A tryptophan, the bulkiest of the amino acids, sits in one loop of the target, a type II toxin-antitoxin system PemK/MazF family toxin from Actinomycetes. The binder is a 63-residue miniprotein with two helices.

Target sequence: MKDDYHPGDIVLVDLEPSVSGQQGGKRPALVLSASSFNNWPIGLVVIVPITSRDTGFAHHVRVGHDGGLDRPSWAMPEYMRSVTQRRIARLIAQADEATLLSVRVWVDRILGR

Starting binder: MSKIEQLQKIMAESLNKFITVLAWAYKEFSKGNMSEEEYEKIKRAASKSYKKKFKEVTEILNQ

All structures and outcomes here are computed predictions, and none has been tested experimentally. Each mutant is made from, and compared with, the current lead, the best binder so far. At first this is the starting design, which cannot be placed reliably on the target.

## Mutant 1

The binder takes arginine in place of Gln8 and valine in place of Ala23 on its first helix, with leucine in place of Lys43 on its second. The predicted verdict is an impaired binder. Neither design has a dependable pose, so contacts cannot explain the difference.

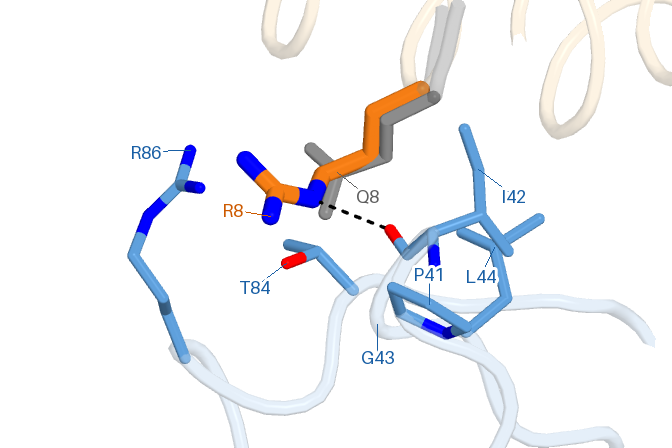
Arginine in place of Gln8 near target Ile42, Leu44 and Thr84, with the old side chain gray, the new one orange and target residues blue. Each close-up shows one of several predicted models, with close polar atoms joined by dashes; some don't hold up in repeat predictions, and the text doesn't count them.

## Mutant 2

With lysine in place of Leu22 on the first helix, the computed verdict is about neutral. The lysine rests against target Leu111, plausibly through its hydrocarbon stem, but brings no clear advantage. The starting design remains the current lead.

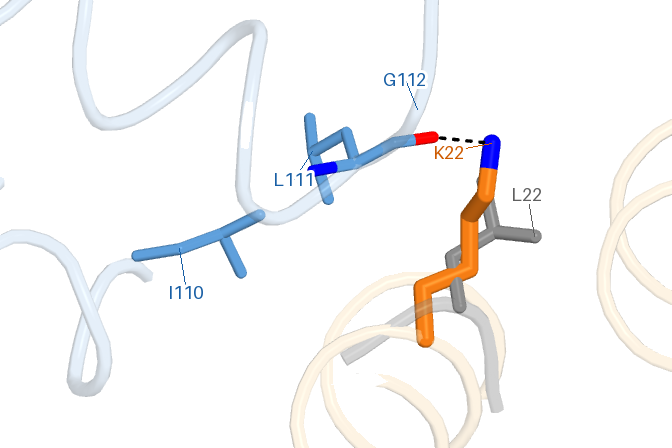
Lysine in place of Leu22, with target Ile110, Leu111 and Gly112.

## Mutant 3

Modelling glycine in place of Ala23 suggests poorer binding. There is no trustworthy interface to inspect, but glycine's flexibility tends to destabilize helices, which may be the cost here.

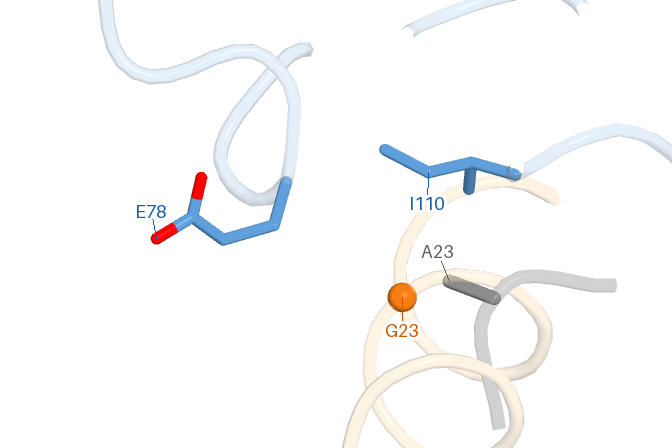
Glycine in place of Ala23, with target Glu78 and Ile110.

## Mutant 4

For glutamate in place of Tyr26 on the first helix, predicted binding worsens. An aromatic ring gives way to a negative charge, though without a settled pose it is unclear which half of that exchange matters.

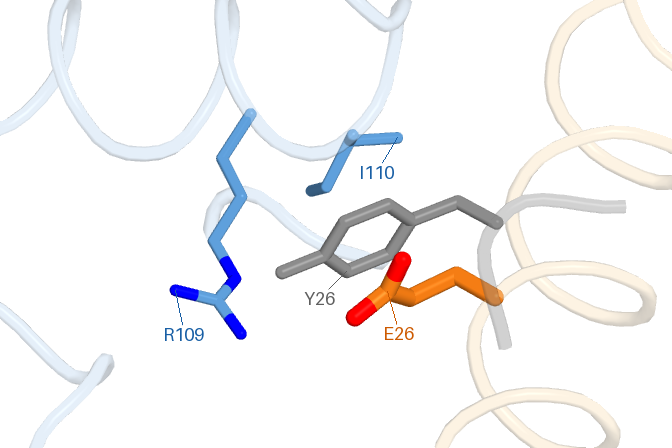
Glutamate in place of Tyr26, with target Arg109 and Ile110.

## Mutant 5

Phenylalanine in place of Leu22 is expected to give a looser binder than the current lead. The larger hydrophobic side chain leaves the placement uncertain, and the starting design stays.

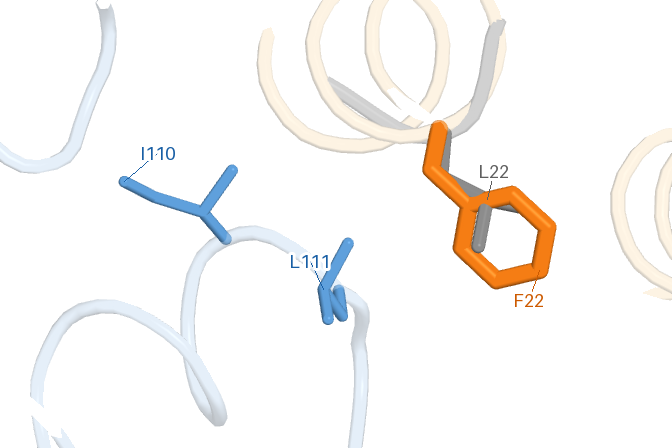
Phenylalanine in place of Leu22, with target Ile110 and Leu111.

## Mutant 6

This mutant has histidine in place of Ala12 on the first helix, and the predicted verdict is a greatly improved binder. A definite pose appears, with His12 lying against target Leu44 and Ser82, both in strands, and hydrogen bonding to Ser82.

Histidine offers reach and polar ring atoms that alanine lacks, which probably suits this partly hydrophobic, partly polar patch. The mutant becomes the current lead.

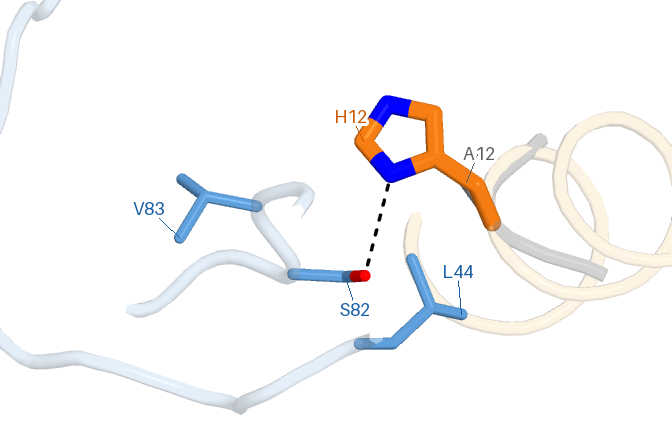
Histidine in place of Ala12, with target Leu44, Ser82 and Val83.

## Mutant 7

With tyrosine in place of Glu5, tryptophan in place of Gln8 and methionine in place of Val57, the computed verdict is strongly unfavorable. In the current lead, Glu5 grazes target Arg86, and Val57 on the second helix meets the target's loop tryptophan, Trp40. Binder Gln8 hydrogen bonds to the backbone of target Ile42 and contacts Ile42, Leu44 and Thr84.

The mutant has no reliable pose. Its larger side chains may crowd the interface, but none can be blamed alone.

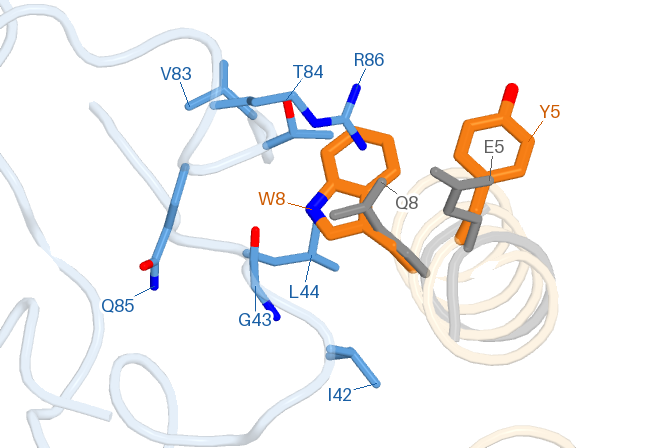
Tryptophan in place of Gln8 and tyrosine in place of Glu5, laid onto the earlier pose near target Ile42, Thr84 and Arg86.

## Mutant 8

Modelling threonine in place of His12 suggests much poorer binding. The pose is lost, and with it the contacts to target Leu44 and Ser82. Threonine can hydrogen bond too, so this single change implies that polarity is not enough without reach.

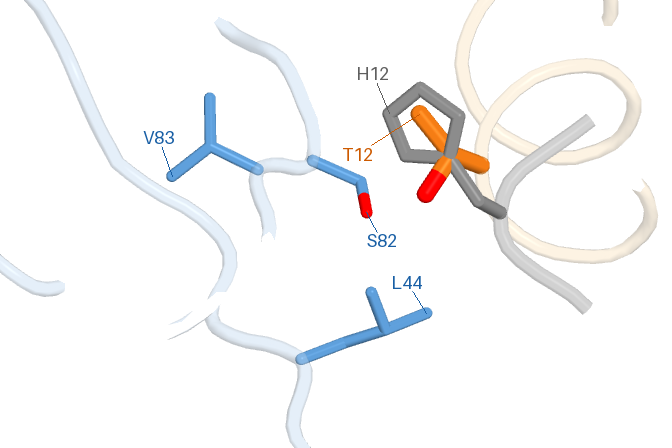
Threonine in place of His12, with target Leu44, Ser82 and Val83.

## Mutant 9

For proline in place of His12 with serine in place of Leu22, predicted binding worsens sharply. The changes remove the ring that meets target Leu44 and Ser82 and the leucine that covers target Leu111, and no clear placement survives. Proline may also disrupt the first helix.

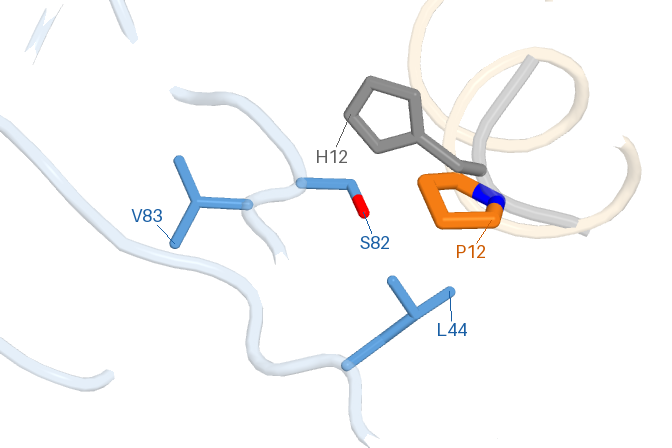
Proline in place of His12, laid onto the earlier pose beside target Leu44 and Ser82.

## Mutant 10

Glutamate in place of His12, phenylalanine in place of Tyr26 and histidine in place of Phe54 are expected to give a far looser binder. Beforehand, Tyr26 lies against target Arg109 and Ile110, and Phe54 on the second helix against target Trp40. Afterward the pose is uncertain. A charge beside target Leu44 could be costly, as could a more polar partner for Trp40.

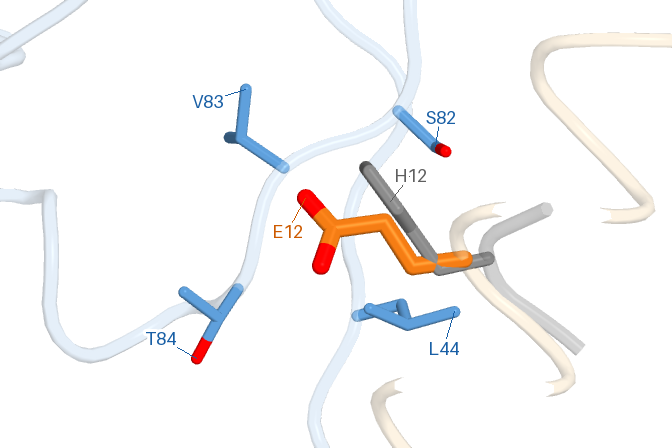
Glutamate in place of His12, with target Leu44, Ser82 and Thr84.

## Mutant 11

The first helix takes glutamate in place of Met11, leucine in place of Ile19 and isoleucine in place of Leu22. The predicted verdict is a severely impaired binder.

In the current lead, Met11 nestles among target Trp40, Ile42 and Leu44, while Ile19 meets target Met80 and Leu22 meets target Leu111. The mutant no longer docks convincingly. Burying a carboxylate in the methionine's hydrophobic niche is a likely penalty, although that change is not isolated.

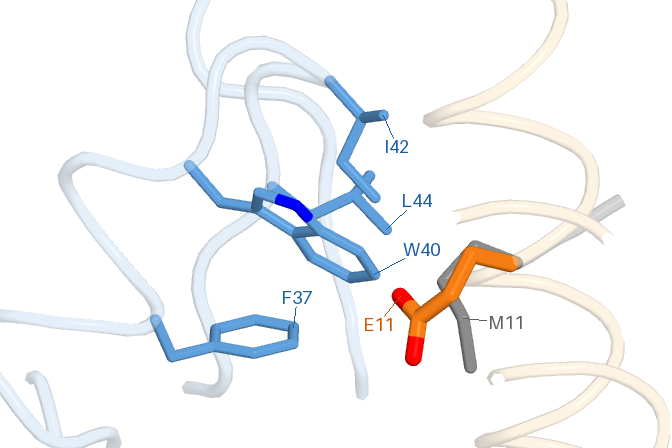
Glutamate in place of Met11, laid onto the earlier pose among target Phe37, Trp40, Ile42 and Leu44.

## Mutant 12

With isoleucine in place of Leu22 and glycine in place of Ala23, the computed verdict is strongly unfavorable. Position 22 still contacts target Leu111 and position 23 still brushes target Ile110, so the contacts do not explain the drop. Both new residues favor helices less than the old ones, and the glycine also hurts on its own in mutant 3.

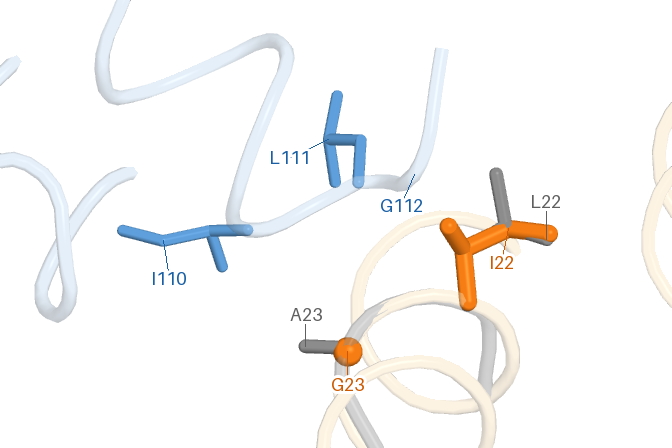
Isoleucine in place of Leu22 and glycine in place of Ala23, with target Ile110 and Leu111.

## Mutant 13

Modelling arginine in place of Gln8, tyrosine in place of Phe18 and valine in place of Ala23 suggests better binding. Arg8 keeps the backbone hydrogen bond to target Ile42 and the packing with Ile42 and Leu44, but loses Thr84. Tyr18 just reaches target Arg113, where phenylalanine has no steady contact, and Val23 presses on target Ile110, which alanine only skims. Elsewhere, binder Ile4 gains target Pro41 and binder Thr58 gains target Trp40.

All three changes enter the current lead and share the credit. Two also occur in mutant 1, so their value may depend on the accompanying residues.

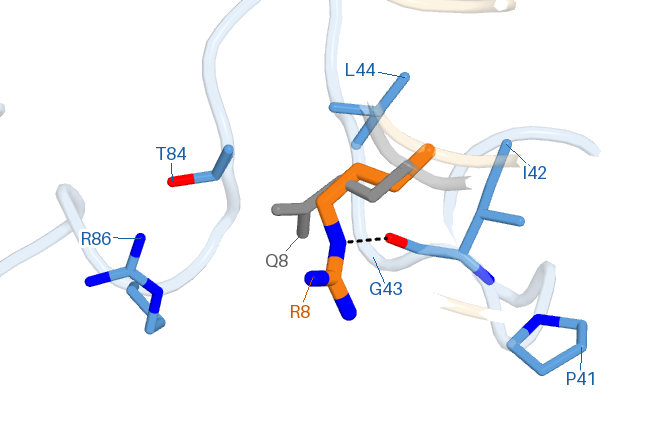
Arginine in place of Gln8, with target Pro41, Ile42, Leu44 and Thr84.

## Mutant 14

For lysine in place of Arg8, aspartate in place of Tyr18 and alanine in place of Tyr26, predicted binding worsens greatly. The old side chains contact target Ile42 and Leu44 at one end of the site and Arg109, Ile110 and, lightly, Arg113 at the other. The mutant has no settled pose, perhaps because shorter side chains weaken both ends together.

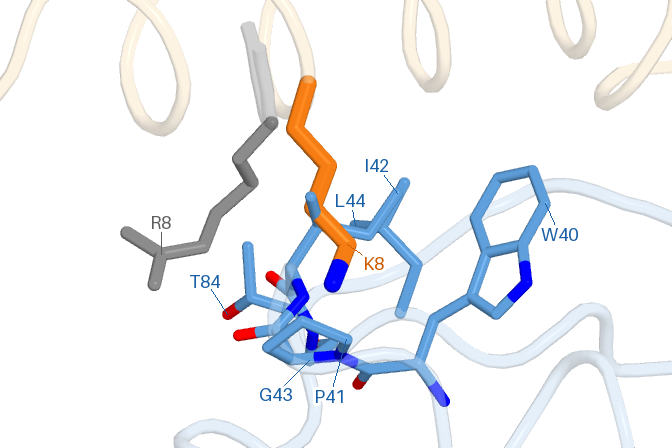
Lysine in place of Arg8, laid onto the earlier pose near target Ile42 and Leu44.

## Mutant 15

Valine in place of His12, with methionine in place of both Leu22 and Lys43, is expected to bind far more loosely than the current lead. The pose becomes unreliable, including the contacts of position 22 with target Leu111 and position 43 with target Gly112. Valine is short and branched like threonine, so poor reach toward target Leu44 and Ser82 is a reasonable suspect.

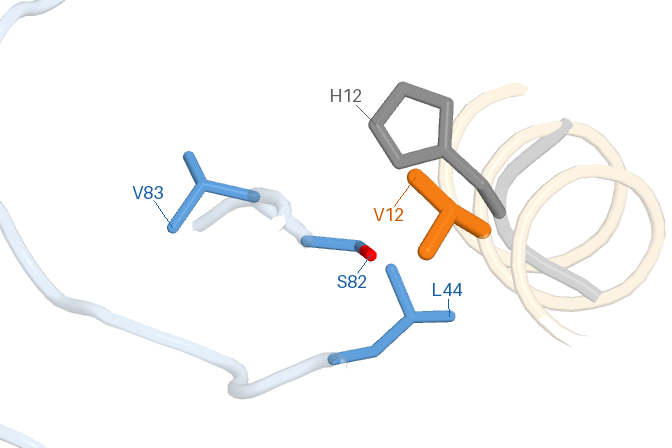
Valine in place of His12, laid onto the earlier pose beside target Leu44 and Ser82.

## Mutant 16

This mutant has alanine in place of Leu22, valine in place of Tyr26 and tyrosine in place of Phe54. The predicted verdict is a roughly equivalent binder. Ala22 keeps target Leu111 and adds Ile110, and Tyr54 stays on target Trp40, but Val26 loses target Arg109 and only grazes Ile110.

Binder Val23 and Lys43 also lose their packing, while Ile4 gains target Ile42, Met11 gains target Phe37 and Tyr18 hydrogen bonds to the backbone of target Leu111. Gains and losses seem to cancel, and the changes are not kept.

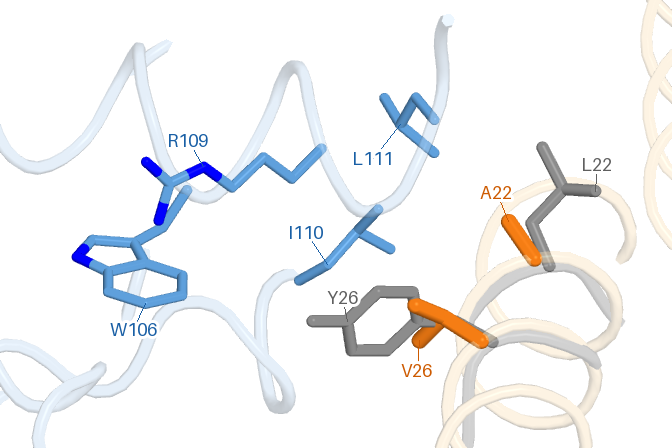
Alanine in place of Leu22 and valine in place of Tyr26, with target Arg109, Ile110 and Leu111.

## Mutant 17

With methionine in place of His12, phenylalanine in place of Tyr26 and glycine in place of Lys27, the computed verdict is about neutral. Met12 lacks histidine's hydrogen bond but covers target Leu44, Ser82 and Val83, and binder Asn16 now hydrogen bonds to Ser82. Reach and packing may therefore matter most at position 12.

Phe26 retains target Arg109 and Ile110, suggesting that the hydroxyl is dispensable, and Gly27 gives up a faint contact with target Glu78. Binder Leu15 shifts from target Val46 to Phe37, and binder Ile4 leaves target Pro41. The current lead stands.

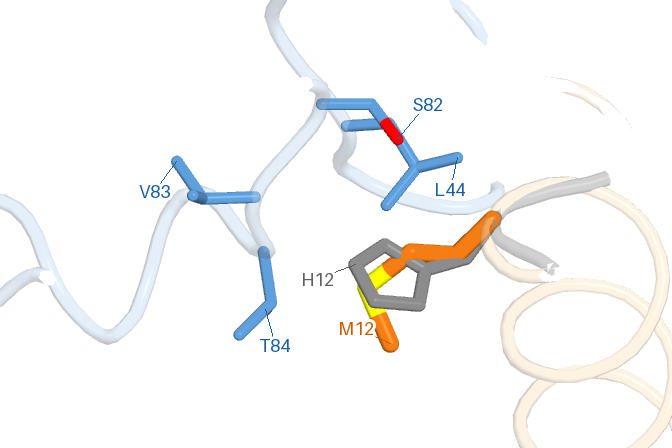
Methionine in place of His12, with target Leu44, Ser82 and Val83.

## Mutant 18

Modelling phenylalanine in place of Leu7 on the first helix suggests much poorer binding. Leucine makes only a glancing contact with target Ile42, yet this one change leaves no dependable pose. So slight a contact hardly explains the loss, though the ring may crowd the target's loop or disturb the binder's own packing.

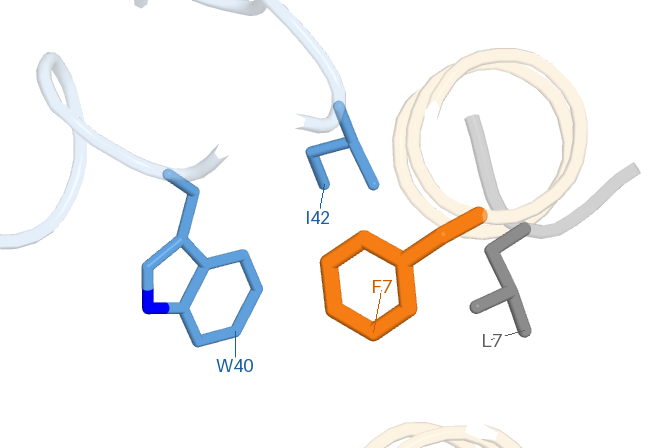
Phenylalanine in place of Leu7, laid onto the earlier pose near target Trp40 and Ile42.

## Mutant 19

Phenylalanine in place of Ile19 and tyrosine in place of Leu61 are expected to give a tighter binder than the current lead. Where isoleucine meets only target Met80, Phe19 spreads across Val46, Met80 and Arg81. On the second helix, Tyr61 keeps target Trp40 and exchanges Ile42 for Pro41.

Binder Arg8 gains target Thr84, Asn16 gains target Arg81, Leu15 moves from target Val46 to Phe37, and Ile4 loses target Pro41. The broad rings plausibly cover these surfaces better, though their effects cannot be separated. Both are kept.

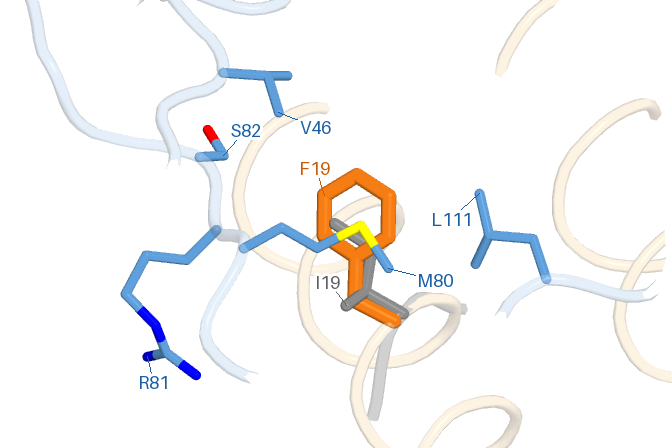
Phenylalanine in place of Ile19, with target Val46, Met80 and Arg81.

## What the predictions favor

The best design overall is mutant 19, predicted to bind far better than the start and with a confidently modelled interface. It carries Arg8, His12, Tyr18, Phe19, Val23 and Tyr61.

Final binder: MSKIEQLRKIMHESLNKYFTVLVWAYKEFSKGNMSEEEYEKIKRAASKSYKKKFKEVTEIYNQ

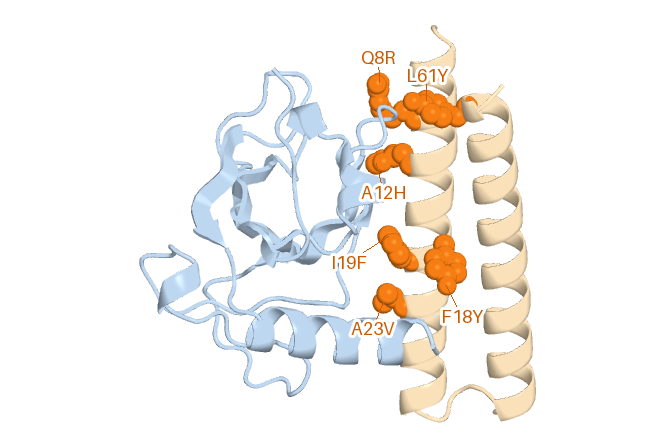
The final complex, with the target pale blue, the binder pale orange and side chains that differ from the start as orange spheres.

The predictions favor a first helix anchored at position 12 by a side chain long enough to cover target Leu44 and Ser82. Histidine has the clearest support, and methionine is tolerated in one combination. Nearby, they favor hydrophobic Met11, and glutamine or arginine at position 8 to hydrogen bond to the backbone of target Ile42, although arginine sits close to the like charge of target Arg86. Binder Asn16 adds a hydrogen bond to the backbone of target Ser82.

Farther along, the favored design has an aromatic ring at 19 over target Met80, Tyr18 hydrogen bonding to target Arg113, and largely hydrophobic side chains at 22, 23 and 26 against target Ile110 and Leu111. Its second helix surrounds target Trp40 with Phe54, Val57, Thr58 and Tyr61.

Single changes argue against short side chains at 12, phenylalanine at 7 or 22, glycine at 23 and glutamate at 26. Combined changes argue, less certainly, against proline at 12 and a negative charge at 11 or 12.